# Fitting a minibinder to the helices of YmcA

The site on YmcA, a cell fate regulator from Enterococcus, poses a problem of mixed chemistry. Its helices display long stretches of leucine, isoleucine and valine bordered by charged and polar groups, and our 85-residue minibinder has to accommodate both. All structures and binding outcomes here are computed predictions, with nothing measured at the bench.

Target sequence: MNLEKEAAVEAALNDLTALLKENEVIIDYQRVQKRVAESDTLKQLEDEIKEAQKAAVQYAHYGKPEAEKAALKEADRLTKEFDQHPLVTAYRDQLVEANDLLQHLTHMIQKEVNDTLEADDFETDKSE

Starting binder: MSRRSRRSRRRRQFEEAVDAAERLGRALREQLAEDGGVAVVLVEVGPDEDLGDVFDKVVEEFKRQPRPGRIVIAVPMRPVLPVAQ

The binder's first helix sets arginines against the target's Glu24 and Asp28, then runs nonpolar side chains along target Leu101, Leu105 and Ile109. Its second helix meets target Leu13, Ile26 and Tyr29, while its second strand and C-terminal loop add scattered contacts. Each design is made from the best one so far, which I call the template.

## A74S/M77I

According to the prediction, A74S/M77I binds far better than the starting design. In the binder's loop, Met77 only grazes target Leu95. Ile77 nestles among target Tyr29, Leu95, Ala98, Asn99 and Leu102, with a backbone hydrogen bond to Asn99, and the whole pose shifts. Binder position 74, on the second strand, makes no lasting contact as alanine or serine.

A branched hydrocarbon filling a largely nonpolar patch is the tempting explanation, but the swaps arrive together and neither can take sole credit. Both enter the template.

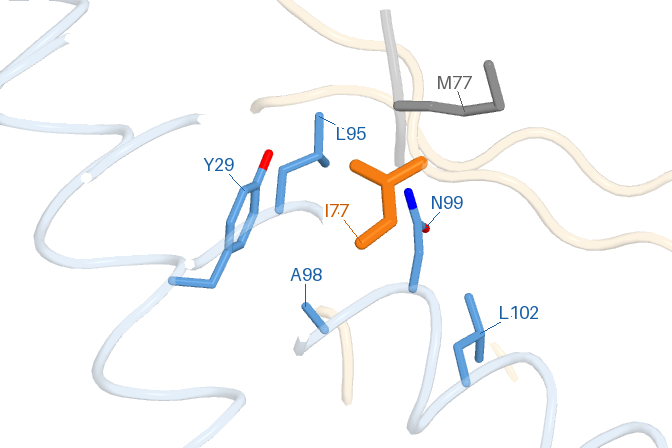
M77I beside target Tyr29, Leu95, Ala98, Asn99 and Leu102, with the old binder laid onto the new pose, the old side chain gray, the new one orange and target residues blue. Dashes in these pictures mark polar contacts in a single prediction; the discussion ignores those that don't recur across predictions.

## A20L/L51D

Placed in the template, A20L/L51D shifts predicted binding sharply for the worse. On the binder's first helix, Ala20 touches target Leu16, and leucine also reaches Asp15 and Leu19. On its second helix, Asp51 lies against target Ile26 and Tyr29, as Leu51 does. I suspect that a carboxylate pays to shed water beside these hydrophobic groups, though the bulk at binder position 20 may also cost something.

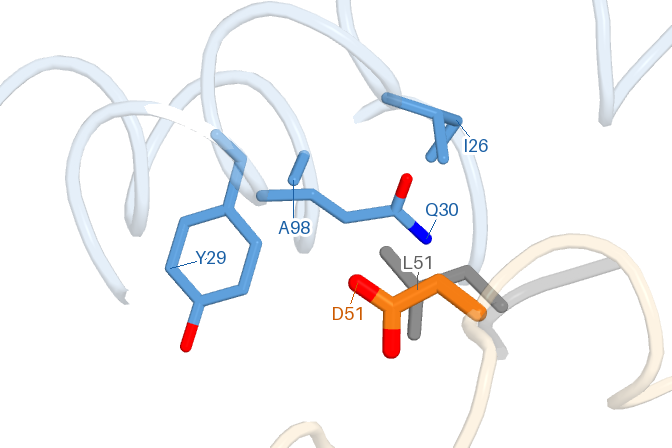
L51D beside target Ile26, Tyr29, Gln30 and Ala98.

## G25A/A84L

For G25A/A84L, the computed call is weakened binding. Gly25, in the binder's first helix, hardly reaches the target, whereas alanine rests on target Ile109 and Glu112. Near the binder's tail, Leu84 trades alanine's contact with target Arg92 for Phe82 and Tyr91. The added nonpolar packing looks reasonable, so these contacts do not explain the loss.

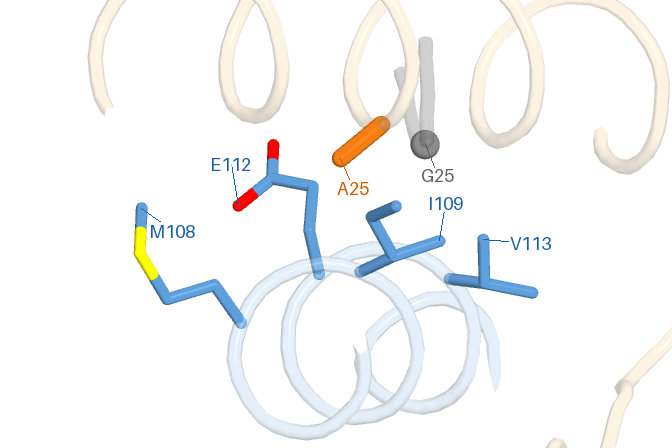
G25A beside target Met108, Ile109, Glu112 and Val113.

## G25A/V80A

G25A/V80A is predicted to be a weaker binder than the template. Binder Ala25 again meets target Ile109 and Glu112. In the binder's loop, Ala80 keeps the backbone hydrogen bond to target Tyr91 but gives up valine's packing against it. Both designs carrying G25A lose, which may mean there is little room for a methyl group there, but neither isolates that swap.

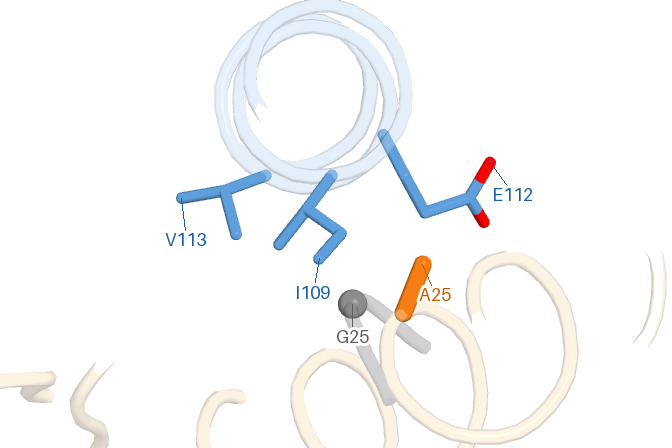
G25A beside target Ile109, Glu112 and Val113.

## I71V

Computed against the template, I71V comes out negative for binding. Ile71, on the binder's second strand, leans on target Val113 and makes a backbone hydrogen bond to Asn114. Valine, one carbon smaller, holds neither contact in this model. The loss of a backbone interaction suggests that this part of the strand sits less securely.

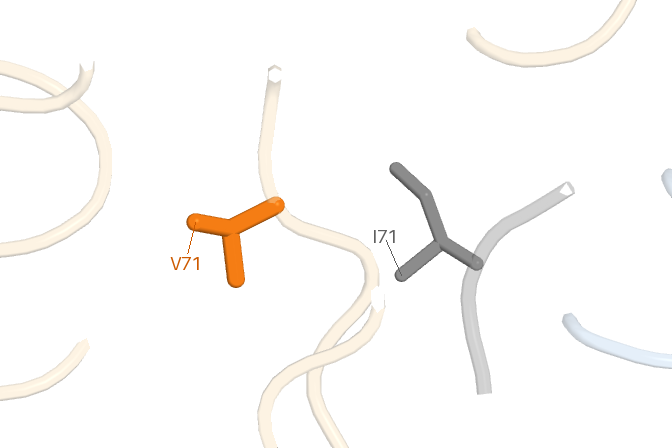
I71V with the old binder laid onto the new pose and no target residue near enough to draw.

## R10Y

The prediction flags R10Y as a possible loss of affinity. Arg10, in the binder's first helix, forms salt bridges with target Glu24, Asp28 and Glu97. Tyrosine still touches Glu24 and hydrogen-bonds to Asp28, but a neutral phenol cannot balance their charge. This acidic cluster appears to prefer a cation.

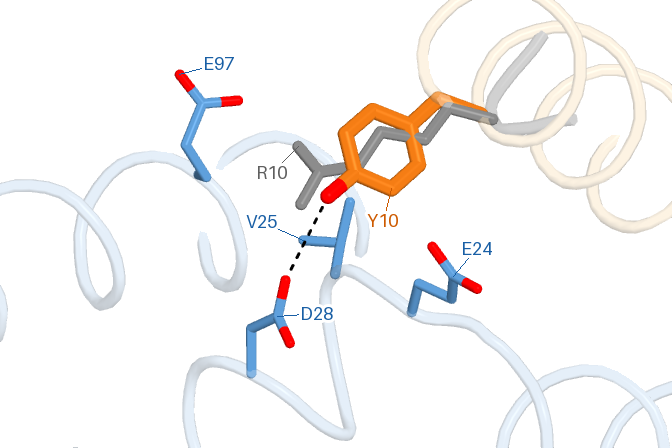
R10Y beside target Glu24, Val25, Asp28 and Glu97.

## F14K/V80A

By the prediction, F14K/V80A binds worse than the template. Phe14, on the binder's first helix, covers target Leu101 and His104, while lysine only skims them and Asn23. Binder Ala80 this time retains both the packing and the backbone hydrogen bond with target Tyr91. That makes the missing aromatic face my main suspect, although V80A may contribute.

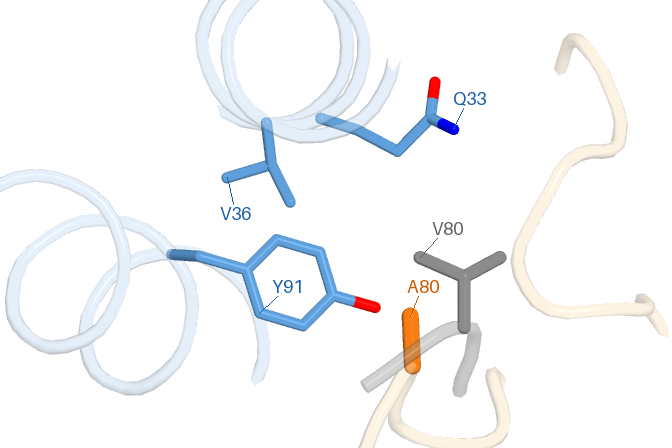
V80A beside target Gln33, Val36 and Tyr91.

## A17S/I73L

Putting A17S/I73L into the template shifts modelled binding unfavorably. Ser17, in the binder's first helix, keeps alanine's contact with target Leu105 but brings a hydroxyl to a greasy surface. On the binder's strand, Ile73 contacts target Thr106 and Gln110 and makes a backbone hydrogen bond to the latter, whereas leucine merely brushes Thr106. Beta-branched residues generally suit strands, so either swap could be responsible.

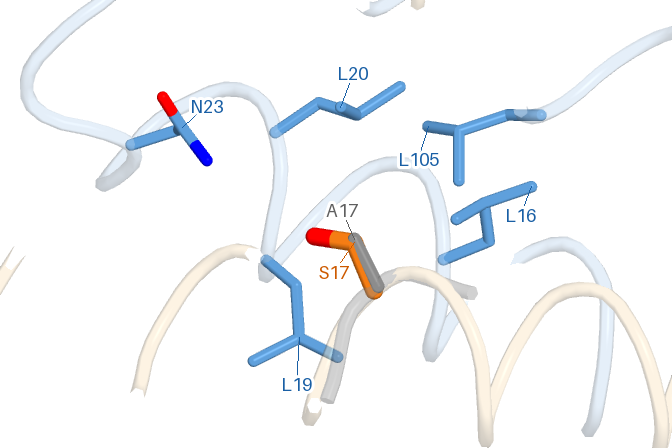
A17S beside target Leu16, Leu19, Leu20, Asn23 and Leu105.

## V75E/L81G

The call on V75E/L81G is weaker predicted binding. In the binder's loop, Val75 rests on target Thr106, and Leu81 sits among target Val36, Phe82, Val88 and Tyr91. Neither replacement keeps a stable contact, and the pose moves. Glutamate favors water and glycine has no side chain to bury, so both plausibly loosen the loop.

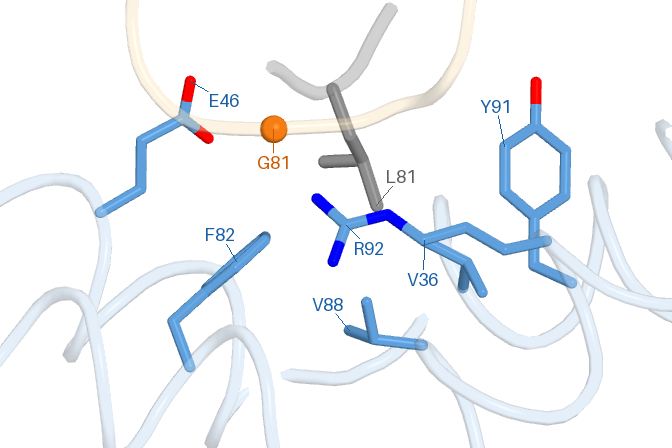
L81G beside target Val36, Phe82, Val88 and Tyr91.

## L81F

The L81F design is expected to be a weaker binder than the template. Binder Phe81 keeps leucine's target partners, Val36, Phe82, Val88 and Tyr91, and adds Arg92, so the local contacts offer no clear explanation. Farther away, binder Arg23 loses its salt bridge to target Asp15, while binder Arg29 gains one to target Glu112.

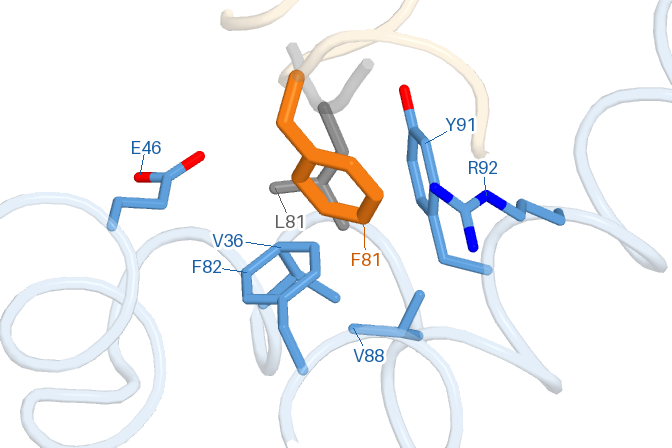
L81F beside target Val36, Phe82, Val88, Tyr91 and Arg92.

## A20F

Set against the template, A20F computes as negative for binding. Like the earlier leucine, binder Phe20 extends beyond alanine's contact with target Leu16 to Asp15 and Leu19. The nearby salt bridge from binder Arg23 to target Asp15 disappears. Both bulky replacements occur in losing designs, and this one stands alone, so I infer that a small residue lets the helices seat better.

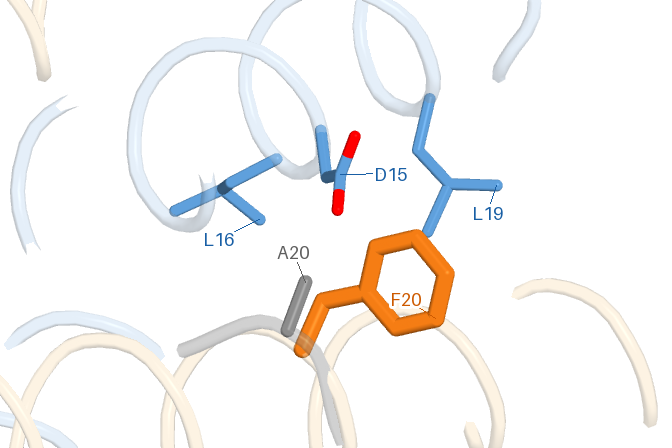
A20F beside target Asp15, Leu16 and Leu19.

## L51P

The prediction flags L51P as a possible gain in affinity. Binder Pro51 keeps leucine's contacts with target Ile26 and Tyr29 and adds Gln30. Next door, binder Asp50 gains a salt bridge to target Lys21, although binder Phe55 lets go of target Leu102 and Thr106.

Position 51 begins the binder's second helix, where proline's restricted backbone is well tolerated. It may steady that turn while offering the nonpolar surface that aspartate lacks. L51P joins A74S/M77I in the template.

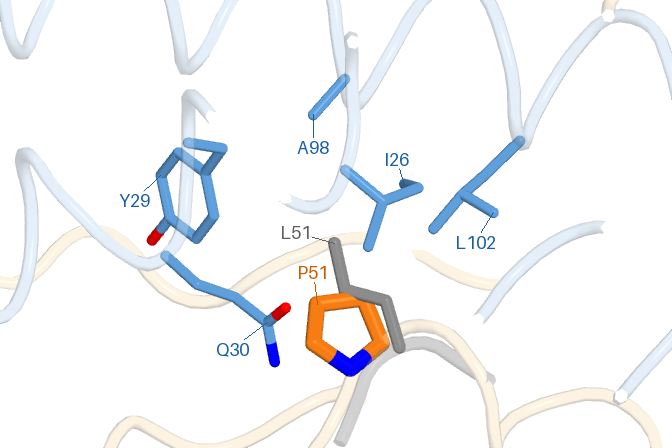
L51P beside target Ile26, Tyr29, Gln30, Ala98 and Leu102.

## Q31A

According to the model, Q31A binds worse than the new template. Gln31, at the end of the binder's first helix, only grazes target Lys5, Glu6 and Val9, and alanine touches target Met1 instead. Its binder neighbors Glu30 and Leu32 lose their contacts with target Lys5 and Val113, respectively, so the cost may be indirect.

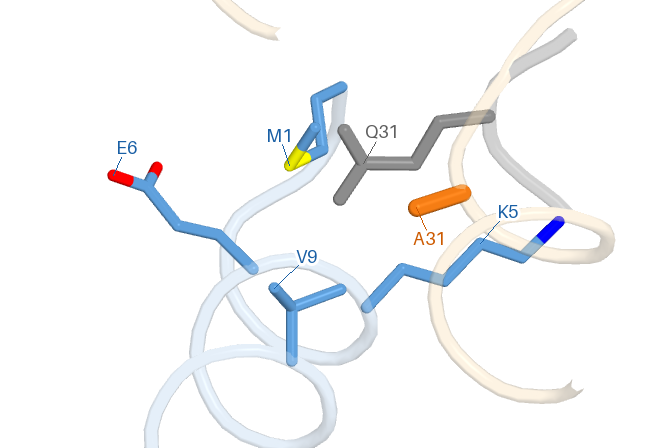
Q31A beside target Met1, Lys5, Glu6 and Val9.

## Q31A/L81F

In the template, Q31A/L81F moves predicted binding unfavorably. Binder Ala31 replaces glutamine's glancing contacts with packing against target Met1 and Lys5, and binder Phe81 again adds target Arg92 to leucine's partners. Binder Glu30 and Leu32 lose the same contacts as with Q31A alone, so that swap could be enough to account for the result.

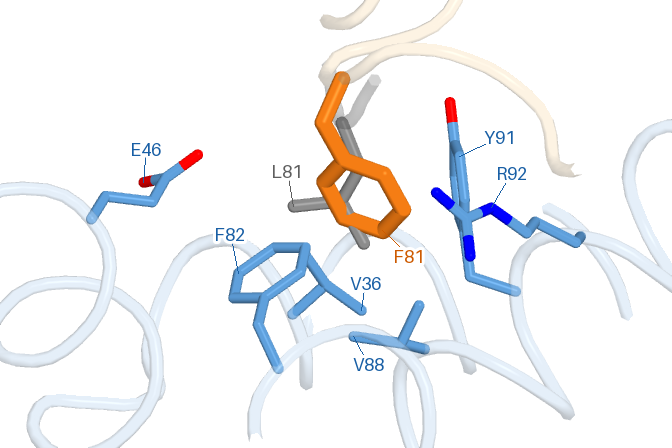
L81F beside target Val36, Glu46, Phe82, Val88, Tyr91 and Arg92.

## L81F on the Pro51 template

For L81F alone, the computed call is now essentially unchanged binding. The ring occupies leucine's patch and reaches target Arg92, while binder Pro79 and Pro82 slip off target Leu95 and Phe82, respectively. Gains and losses may cancel. Phenylalanine improves neither template, and the binder keeps Leu81.

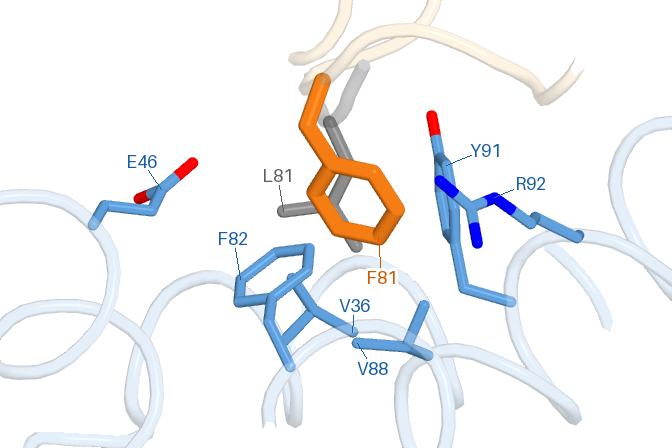
L81F among target Val36, Phe82, Val88, Tyr91 and Arg92.

## I71V on the Pro51 template

Here I71V is predicted to bind about as well as the template. Binder Val71 preserves isoleucine's packing against target Gln110 and Val113, along with the backbone hydrogen bond to Asn114. Taken with the earlier loss, this suggests that valine is tolerated when the strand stays seated. The template keeps Ile71.

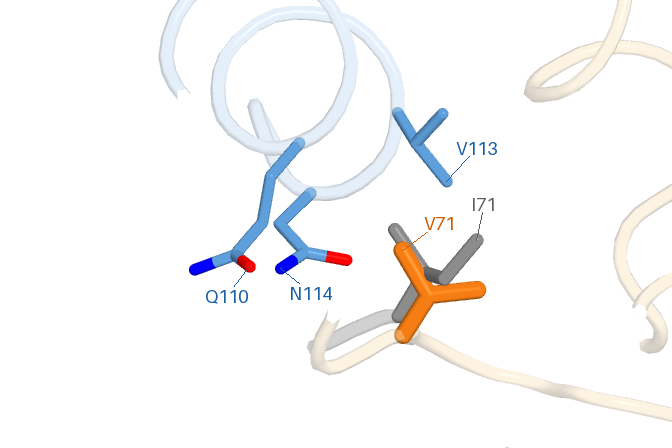
I71V beside target Gln110, Val113 and Asn114.

## The A74S/M77I/L51P design

The best design overall carries A74S/M77I/L51P. It is predicted to bind far better than the start, and its interface is modelled with confidence.

Final binder: MSRRSRRSRRRRQFEEAVDAAERLGRALREQLAEDGGVAVVLVEVGPDEDPGDVFDKVVEEFKRQPRPGRIVISVPIRPVLPVAQ

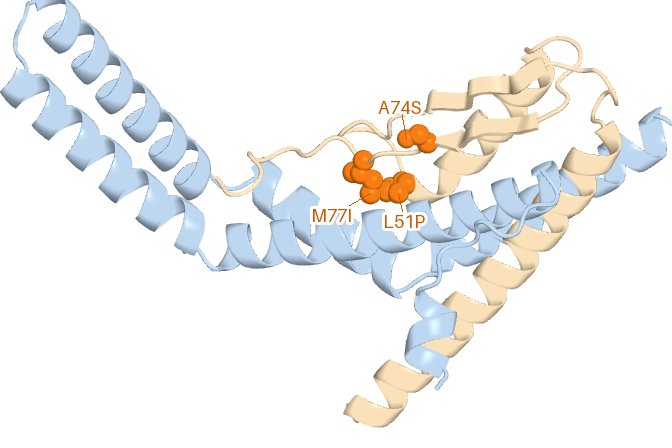
The whole final complex, with the target pale blue, the binder pale orange and the side chains that differ from the start as orange spheres.

## What YmcA wants from a binder

The predictions favor nonpolar anchors along the binder's strand and loop. Ile71 and Ile73 combine packing with backbone hydrogen bonds to target Asn114 and Gln110. Binder Ile77, introduced alongside Ser74, fills the patch around target Tyr29, Leu95 and Leu102. Binder Val75 and Val80 flank it, and Leu81 is large enough for the cluster around target Phe82 and Tyr91.

On the binder's helices, they favor a positive charge at position 10 facing target Glu24 and Asp28, a small side chain at 20, glutamine over alanine at 31, and proline at 51. Paired swaps give more tentative support for keeping binder Phe14, Ala17 and Gly25.

They argue against putting charged or polar groups on the hydrophobic contacts, stripping the loop of its anchors, and adding bulk simply to touch more surface. At binder positions 20 and 81, larger side chains reach more of the target with no gain in predicted binding.